# Mutating a minibinder against a Saccharibacteria transcriptional repressor

The starting design was a 94-residue helical minibinder set against a transcriptional repressor from a Candidatus Saccharibacteria bacterium. All structures and binding changes described here were computed, not measured.

Target: MDFMIDQKFKETLKRAGYKLTAERAEIFRLISKSHTPLSPVELSKLTEGRMAESTVYRNIDILEEIGTISRVYTGWKFRLELSDLFRGHHHHMLCQNCGGIINFEETPAFLRELEKISKDNGFSLSSHVLELAGLCKNCRSITSAYA

Starting design: GLDEEALEELVDIIVELALEALEARDPREAAEEFARAAVREYIRVLGEPPPGPEDAEEYFEQEAFRLGRRAVERGPEAARRELREQIVRAYRAR

Co-folded model of the target and the binder:
């Protein structure tokens, strides 16, 4: 875990009036280390019984509320990732079949195009959201086999 | 798409149900009852089941107290907005 991310997490907890507990640190660490967003079930399994499932959910709520993690939804289900505050700006490709999420970053050229469009319309751009929906590599292969 | 007036009615109803669930004596039973009621009201108000109705019911069961607490802590309007956004996202993901 990056030392600066860890320090920022501790400061964010303290500022919000929450203690740094072993459970909170472990949840944040597991999410921070994951290459892809984690479902609550996957997260709970990774704790290997060190905390009850209800404790996992309560701490997810707290960590999201204070802005350290974010929920990424596919349908009614969600996965967890570091918030933009901790990971930086990024976007998602969402698999409509399995709920898998692939992260990607925009190029500076794409961001400049968004800023140009905004300026041409007299709009002051402060944020944007981009989500792509489709099928991941595995689900595309399975779906094609049935078609 | 979703009928906007019906959606507004639905989120009002579900947020009120979530507030009632916070007052229940048995939290587990309250969450289960809330989830069943939320899906029933979804069907009644919108005229069709939610996409992935079992996943929707699980979502409502897991979120019963979080939604109610949001309504108490930040006002019912904030909870309605959050719920509306989720229903729209789930509908579009079908």
């Amino acid at each position: 875990m990056d030392f600066m991310i860890d320090q920022k997490f501790k400061e964010t907890l303290k500022r919000a009036g929450y203690k740094l507990t072993a459970e909170r640190a472990e949840i944040f660490r597991l999410i921070s280390k994951s290459h892809t967003p984690l479902s609550p079930v996957e997260l709970s399994k990774l704790t290997e019984g060190r905390m009850a499932e209800s404790t996992v959910y309560r701490n997810i709520d707290i960590l999201e509320e204070i802005g350290t993690i974010s929920r990424v939804y596919t349908g009614w289900k969600f996965r967890l990732e570091l918030s933009d505050l901790f990971r930086g700006h990024h976007h998602h490709m969402l698999c409509q079949n399995c709920g898998g999420i692939i992260n990607f970053e925009e190029t500076p050229a794409f961001l400049r195009e968004l800023e140009k469009i905004s300026k041409d319309n007299g709009f002051s751009l402060s944020s944007h959201v981009l989500e792509l929906a489709g099928l991941c590599k595995n689900c595309r292969s399975i779906t094609s086999a049935y078609a | 798409g979703l009928d906007e007036e019906a959606l507004e009615e639905l989120v009002d109803i579900i947020v009120e149900l979530a507030l009632e669930a916070l007052e229940a004596r048995d939290p587990r039973e309250a969450a289960e009852e809330f989830a069943r009621a939320a899906v029933r009201e979804y069907i009644r108000v919108l005229g069709e089941p939610p996409p992935g109705p079992e996943d929707a019911e699980e979502y409502f069961e897991q979120e019963a107290f979080r939604l109610g607490r949001r309504a108490v802590e930040r006002g019912p309007e904030a909870a309605r907005r959050e719920l509306r956004e989720q229903i729209v996202r789930a509908y579009r993901a079908r």

The binder wrapped the target's loop residue W76 with Y42 from helix 2, P50 and P51 from a loop, D55, A56, Y59 and F60 from helix 3, and Q86, I87 and A90 from helix 4. Further along, helix 3 made polar contacts with the target's Y57, D61, E64 and R71. This design was the first baseline, the best design so far, on which each step was built and against which it was compared. Mutations always refer to the binder.

1. A56G/Q86L/R92A. A56 lay against target W76, Q86 touched target Y73 and W76 and hydrogen-bonded to the G75 backbone, and R92 had no steady partner. Predicted binding was reduced, and no reliable pose emerged. Glycine can loosen a helix and leucine's side chain cannot hydrogen-bond, so either may have contributed.

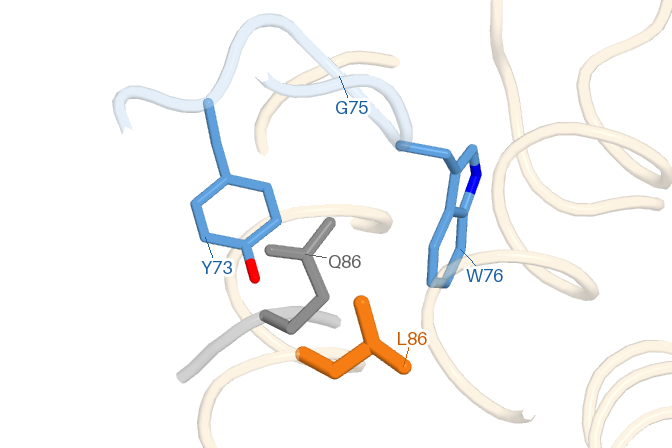
Q86L overlaid on the baseline pose near target Y73, G75 and W76, with the old side chain gray, the new one orange and the target blue. Here and below, any dashes link polar atoms that lie close in one sampled model; the description keeps to bonds found in a majority of the models.

2. D55S/R66L/I87M. D55 and I87 flanked target W76, with D55 also pairing with target K77. R66, in helix 3, formed salt bridges to target D61 and E64 but sat against the like-charged R71. The variant ranked lower and could not be placed with confidence. Removing salt bridges in separate regions may have been too costly.

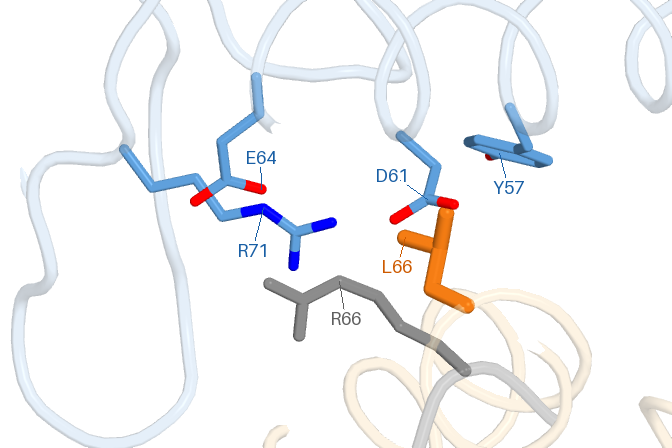
R66L with target Y57, D61, E64 and R71.

3. R66Y/Q86E/A93D. R66 bridged the target's acids, Q86 bonded to its G75 backbone, and A93 grazed G75. Predicted affinity fell, leaving the pose uncertain. The new acids on helix 4 may have suited the uncharged tip of the target's loop poorly.

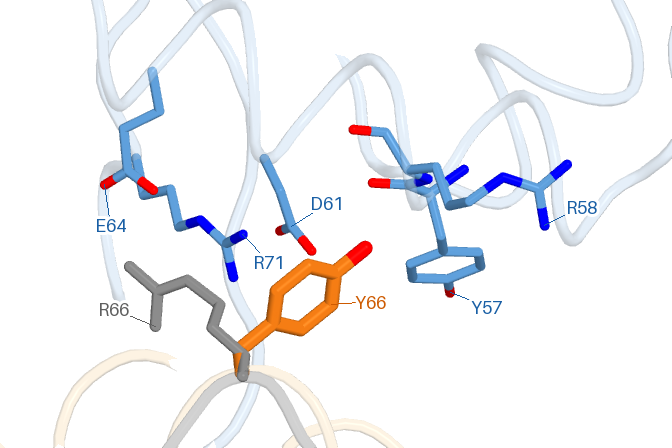
R66Y overlaid near target Y57, R58, D61, E64 and R71.

4. E33A/A56R/R74G. E33 made no lasting contact, A56 adjoined target W76, and R74 brushed target E65. This design scored below the baseline and had no dependable pose. A long, charged arginine plausibly crowded the tryptophan's pocket.

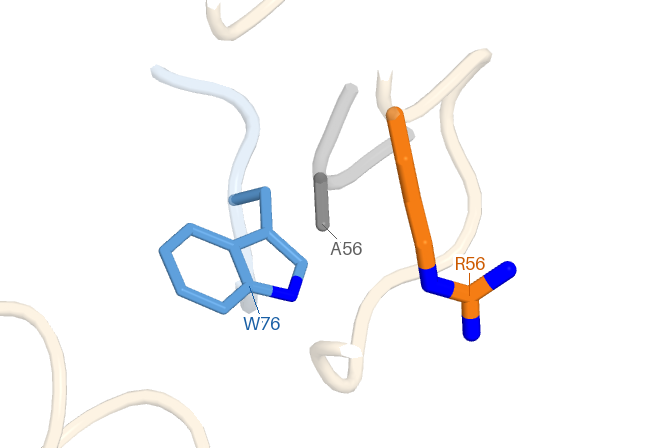
A56R overlaid beside target W76.

5. P50W/D55L/R66H. P50 and D55 bordered target W76, while D55 and R66 supplied salt bridges. The result was expected to be a weaker binder, and its placement was unresolved. Besides sacrificing those bridges, it put a bulky ring where a compact proline had probably shaped the loop.

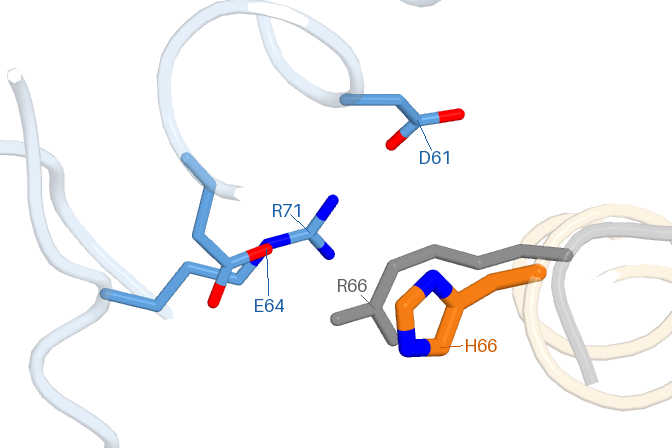
R66H overlaid near target D61, E64 and R71.

6. P51V/E63W/Q86A. P51 made a backbone hydrogen bond to target W76, E63 paired with target R71, and Q86 met the target's loop. The variant ranked lower, with no trustworthy pose. Tryptophan could not replace E63's charge, and valine may have shifted the binder's loop.

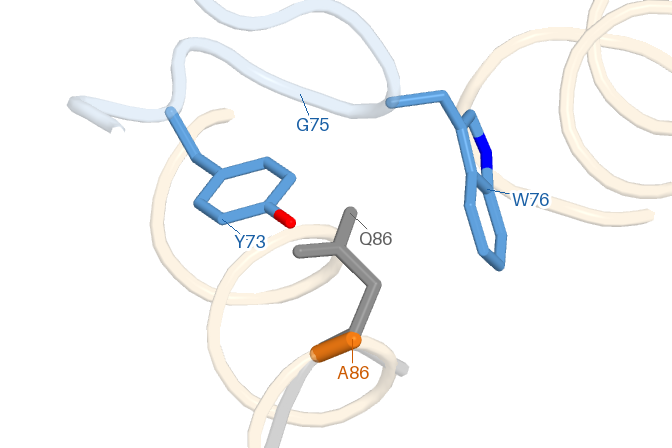
Q86A overlaid near target Y73, G75 and W76.

7. P51E/Y59V/E63D. P51 and Y59 held target W76, and E63 reached target R71. Predicted binding dropped and the pose was again in doubt. Valine offers less surface than an aromatic ring, and aspartate, though still acidic, may have been too short.

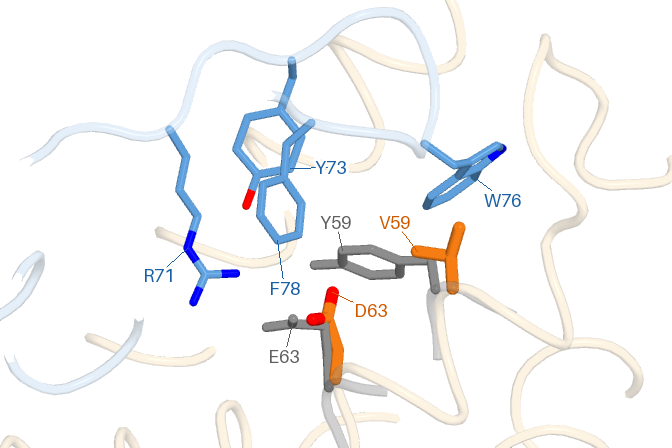
Y59V and E63D overlaid near target R71, Y73, W76 and F78.

8. P50S/R66E/R89M. P50 rested on target W76, R66 faced target D61 and E64, and R89 lay along target Y73. The design scored below the baseline without settling into a pose. Repulsion between E66 and the target's acids is one likely cause.

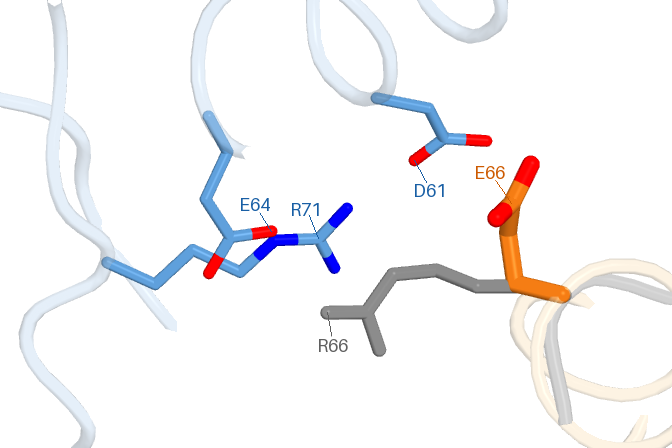
R66E overlaid near target D61, E64 and R71.

9. A56R/F60L/E63M. A56 and F60 lined the pocket for target W76, next to E63's bridge to target R71. Predicted affinity fell, and the complex could not be modelled reliably. Every substitution tried at E63 had come in a lower-ranked design, suggesting that the bridge mattered, although none was tested alone.

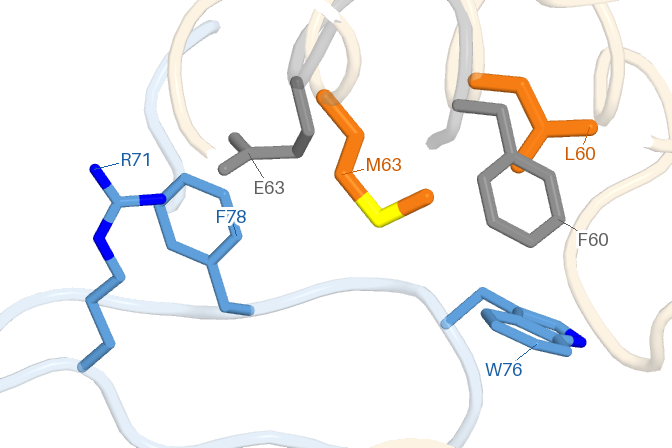
E63M and F60L overlaid near target R71, W76 and F78.

10. Q86A/I87L/R92A. Q86 and I87 met the target's W76 loop, whereas R92 had no regular contact. Predicted binding was essentially unchanged, so the baseline stayed. L87 still touched W76, but A86 only skimmed it, and the binder's Y42 and P50 lost contact. A new bridge from binder E58 to target K77 may have compensated. Q86's hydrogen bond appeared dispensable, which points toward the other mutations in step 6.

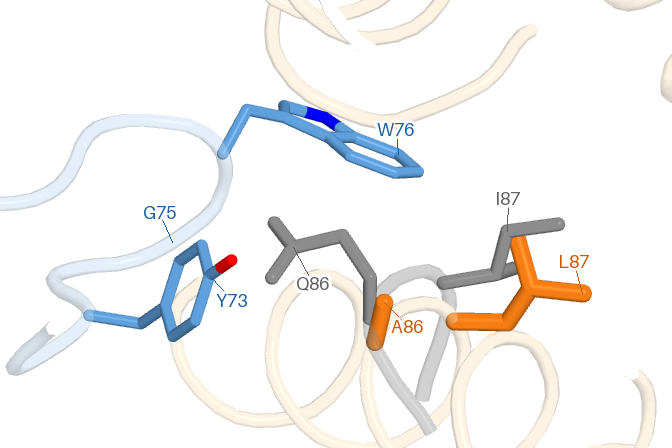
Q86A and I87L with target Y73, G75 and W76.

11. Y59F/Q62M/E73Y. Y59 leaned on target W76, Q62 hydrogen-bonded to target Y57, and E73 sat near the like-charged target E65. The variant ranked about level and was not kept. F59 contacted target Y73 and W76, M62 contacted target Y57 and F78, and the binder's new Y73 found no steady partner. Nonpolar contact may have offset the lost hydrogen bond.

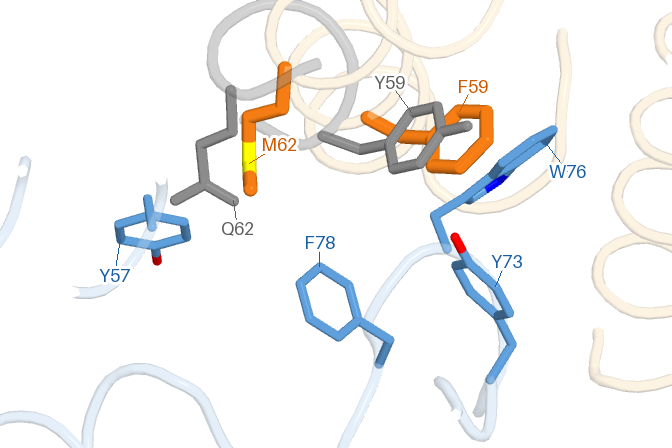
Y59F and Q62M with target Y57, Y73, W76 and F78.

12. A56G/R74N/Q86L. A56 and Q86 touched target W76, and R74 lightly met target E65. Predicted binding was reduced, with no clear pose. This echoed step 1, casting suspicion on the shared A56G/Q86L pair without separating its members.

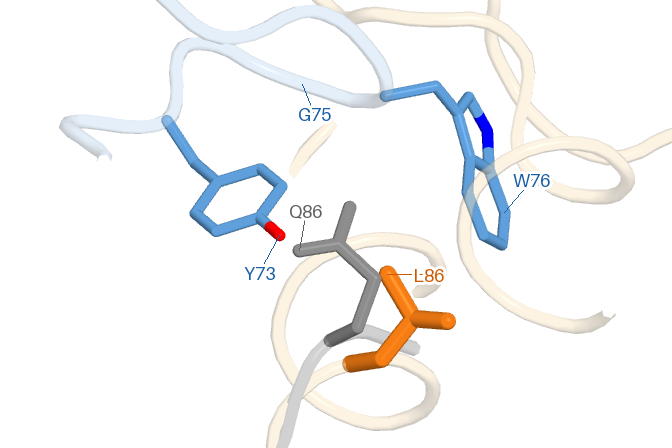
Q86L overlaid near target Y73, G75 and W76.

13. A56G/Q62Y/A93E. A56 sat by target W76, Q62 bonded to target Y57, and A93 skirted target G75. The design ranked lower and its pose was unreliable. Both glycine and arginine at 56 had consistently accompanied losses, so alanine's small, helix-favoring side chain was probably a good fit.

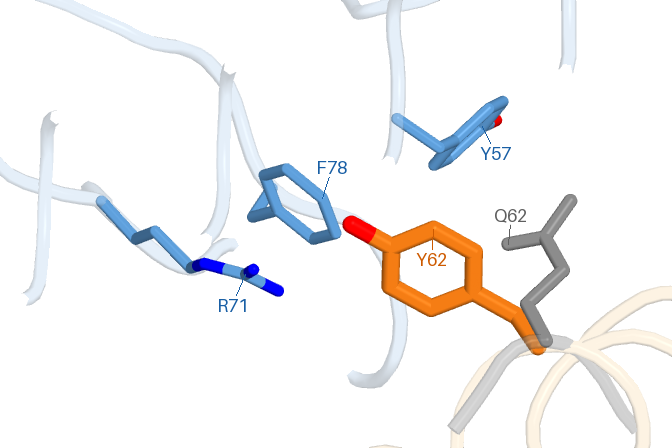
Q62Y overlaid near target Y57, R71 and F78.

14. G52N/R66M/Q86N. The loop residue G52 grazed target W76, R66 lay among target D61, E64 and R71, and Q86 bonded to the target's G75 backbone. Predicted affinity rose sharply, and this became the baseline. M66 rested against target Y57 and D61, N86 hydrogen-bonded to target Y73, and N52 remained peripheral. Binder R70 now paired with target D61, although close to R71, and binder R28 paired with target E53, while A90 left target G75. Flexible methionine may have fitted against Y57 while R70 took over the charge pairing. Leucine, tyrosine, histidine and glutamate at 66 had appeared in lower-ranked designs, but with different companions, so M66 could not be credited alone.

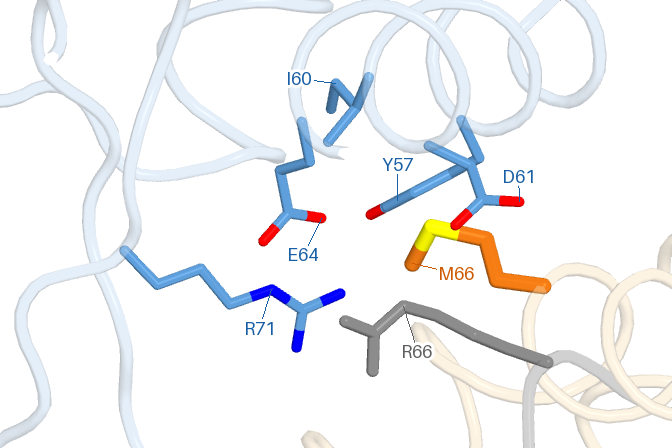
R66M with target Y57, I60, D61, E64 and R71.

15. R70S/I87Y/R89D. R70 bridged to target D61, I87 contacted target W76, and R89 lay on target Y73. The variant scored far below the new baseline and lacked a credible pose. Serine gave up the bridge, tyrosine may have overfilled the pocket, and aspartate offered little surface to Y73.

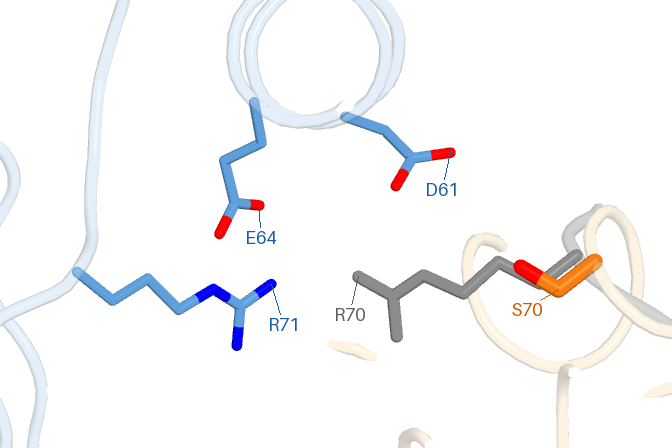
R70S overlaid near target D61, E64 and R71.

16. R28N/R69K/A93P. R28 paired with target E53, R69 bridged target D61 and E65 near the like-charged R58, and A93 just reached target G75. A much weaker binder was predicted. N28 and P93 had no steady contacts, K69 kept only the E65 bridge, and binder M66 lost target Y57. Leaving E53 unpaired may have hurt, as may putting proline in helix 4.

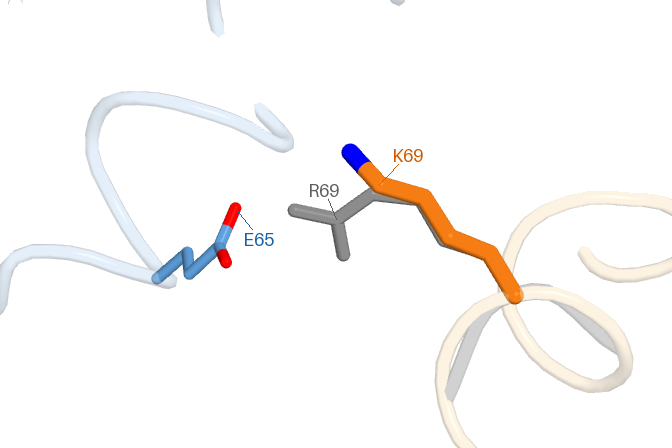
R69K near target E65, with the old binder laid onto the new pose.

17. R28K/E61R/A78V. R28 paired with target E53, while the binder's E61 and A78 had no steady target contacts. Predicted binding improved, and the mutations were kept. R61 took over the E53 bridge from helix 3, and neither K28 nor V78 held a contact. Binder F65 settled against target E53, S54 and Y57, while R69 lost its bridges to target D61 and E65. The new bridge may have drawn helix 3 closer, letting F65 make contact. R28 and R69's bridges were thus replaceable here, so their loss alone need not explain step 16.

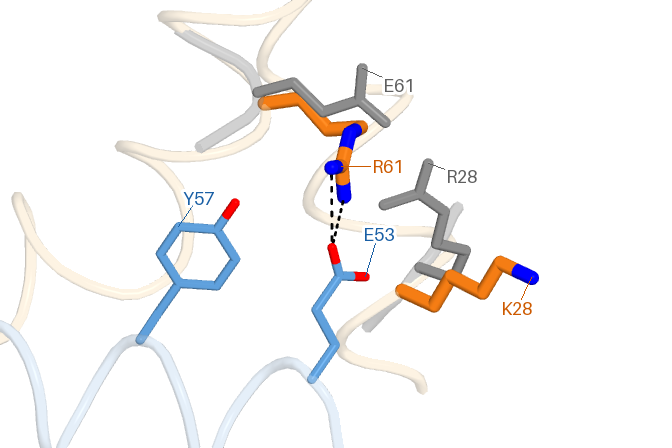
E61R and R28K with target E53 and Y57.

The best design carried R28K/G52N/E61R/R66M/A78V/Q86N, from steps 14 and 17. It ranked far above the start and had a confidently predicted interface.

Final design: GLDEEALEELVDIIVELALEALEARDPKEAAEEFARAAVREYIRVLGEPPPNPEDAEEYFRQEAFMLGRRAVERGPEVARRELRENIVRAYRAR

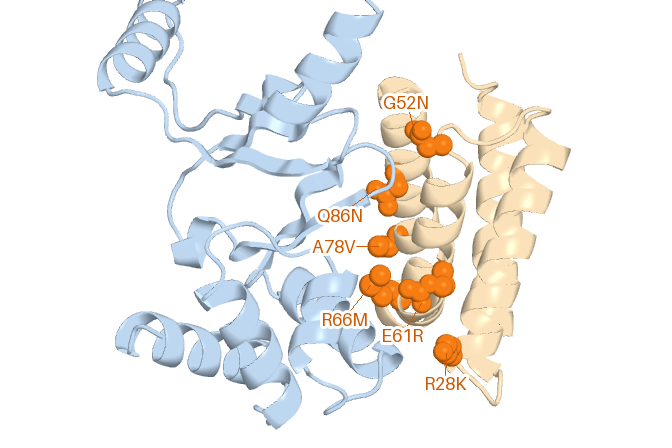
The final complex, with the target pale blue, the binder pale orange and side chains that differ from the start as orange spheres.

The predictions favor a snug, largely nonpolar pocket for target W76, built from binder Y42, P50, P51, D55, A56, Y59, F60, I87 and A90. It seems to need a small residue at 56 and a ring at 59, and it tolerated phenylalanine at 59 and leucine at 87. Beside it, target Y73 was served by a short hydrogen-bonding side chain at 86 and the long R89.

Along helix 3, the predictions favor surrounding target Y57 with Q62 and the hydrophobic F65 and M66, and matching charges nearby: R61 to target E53, E63 to target R71, and R70 to target D61. They disfavor glycine or arginine at 56, replacing the loop prolines or E63, an acid at 66, and acids or proline near the end of helix 4. Because mutations always came in groups, each of these preferences remains an inference.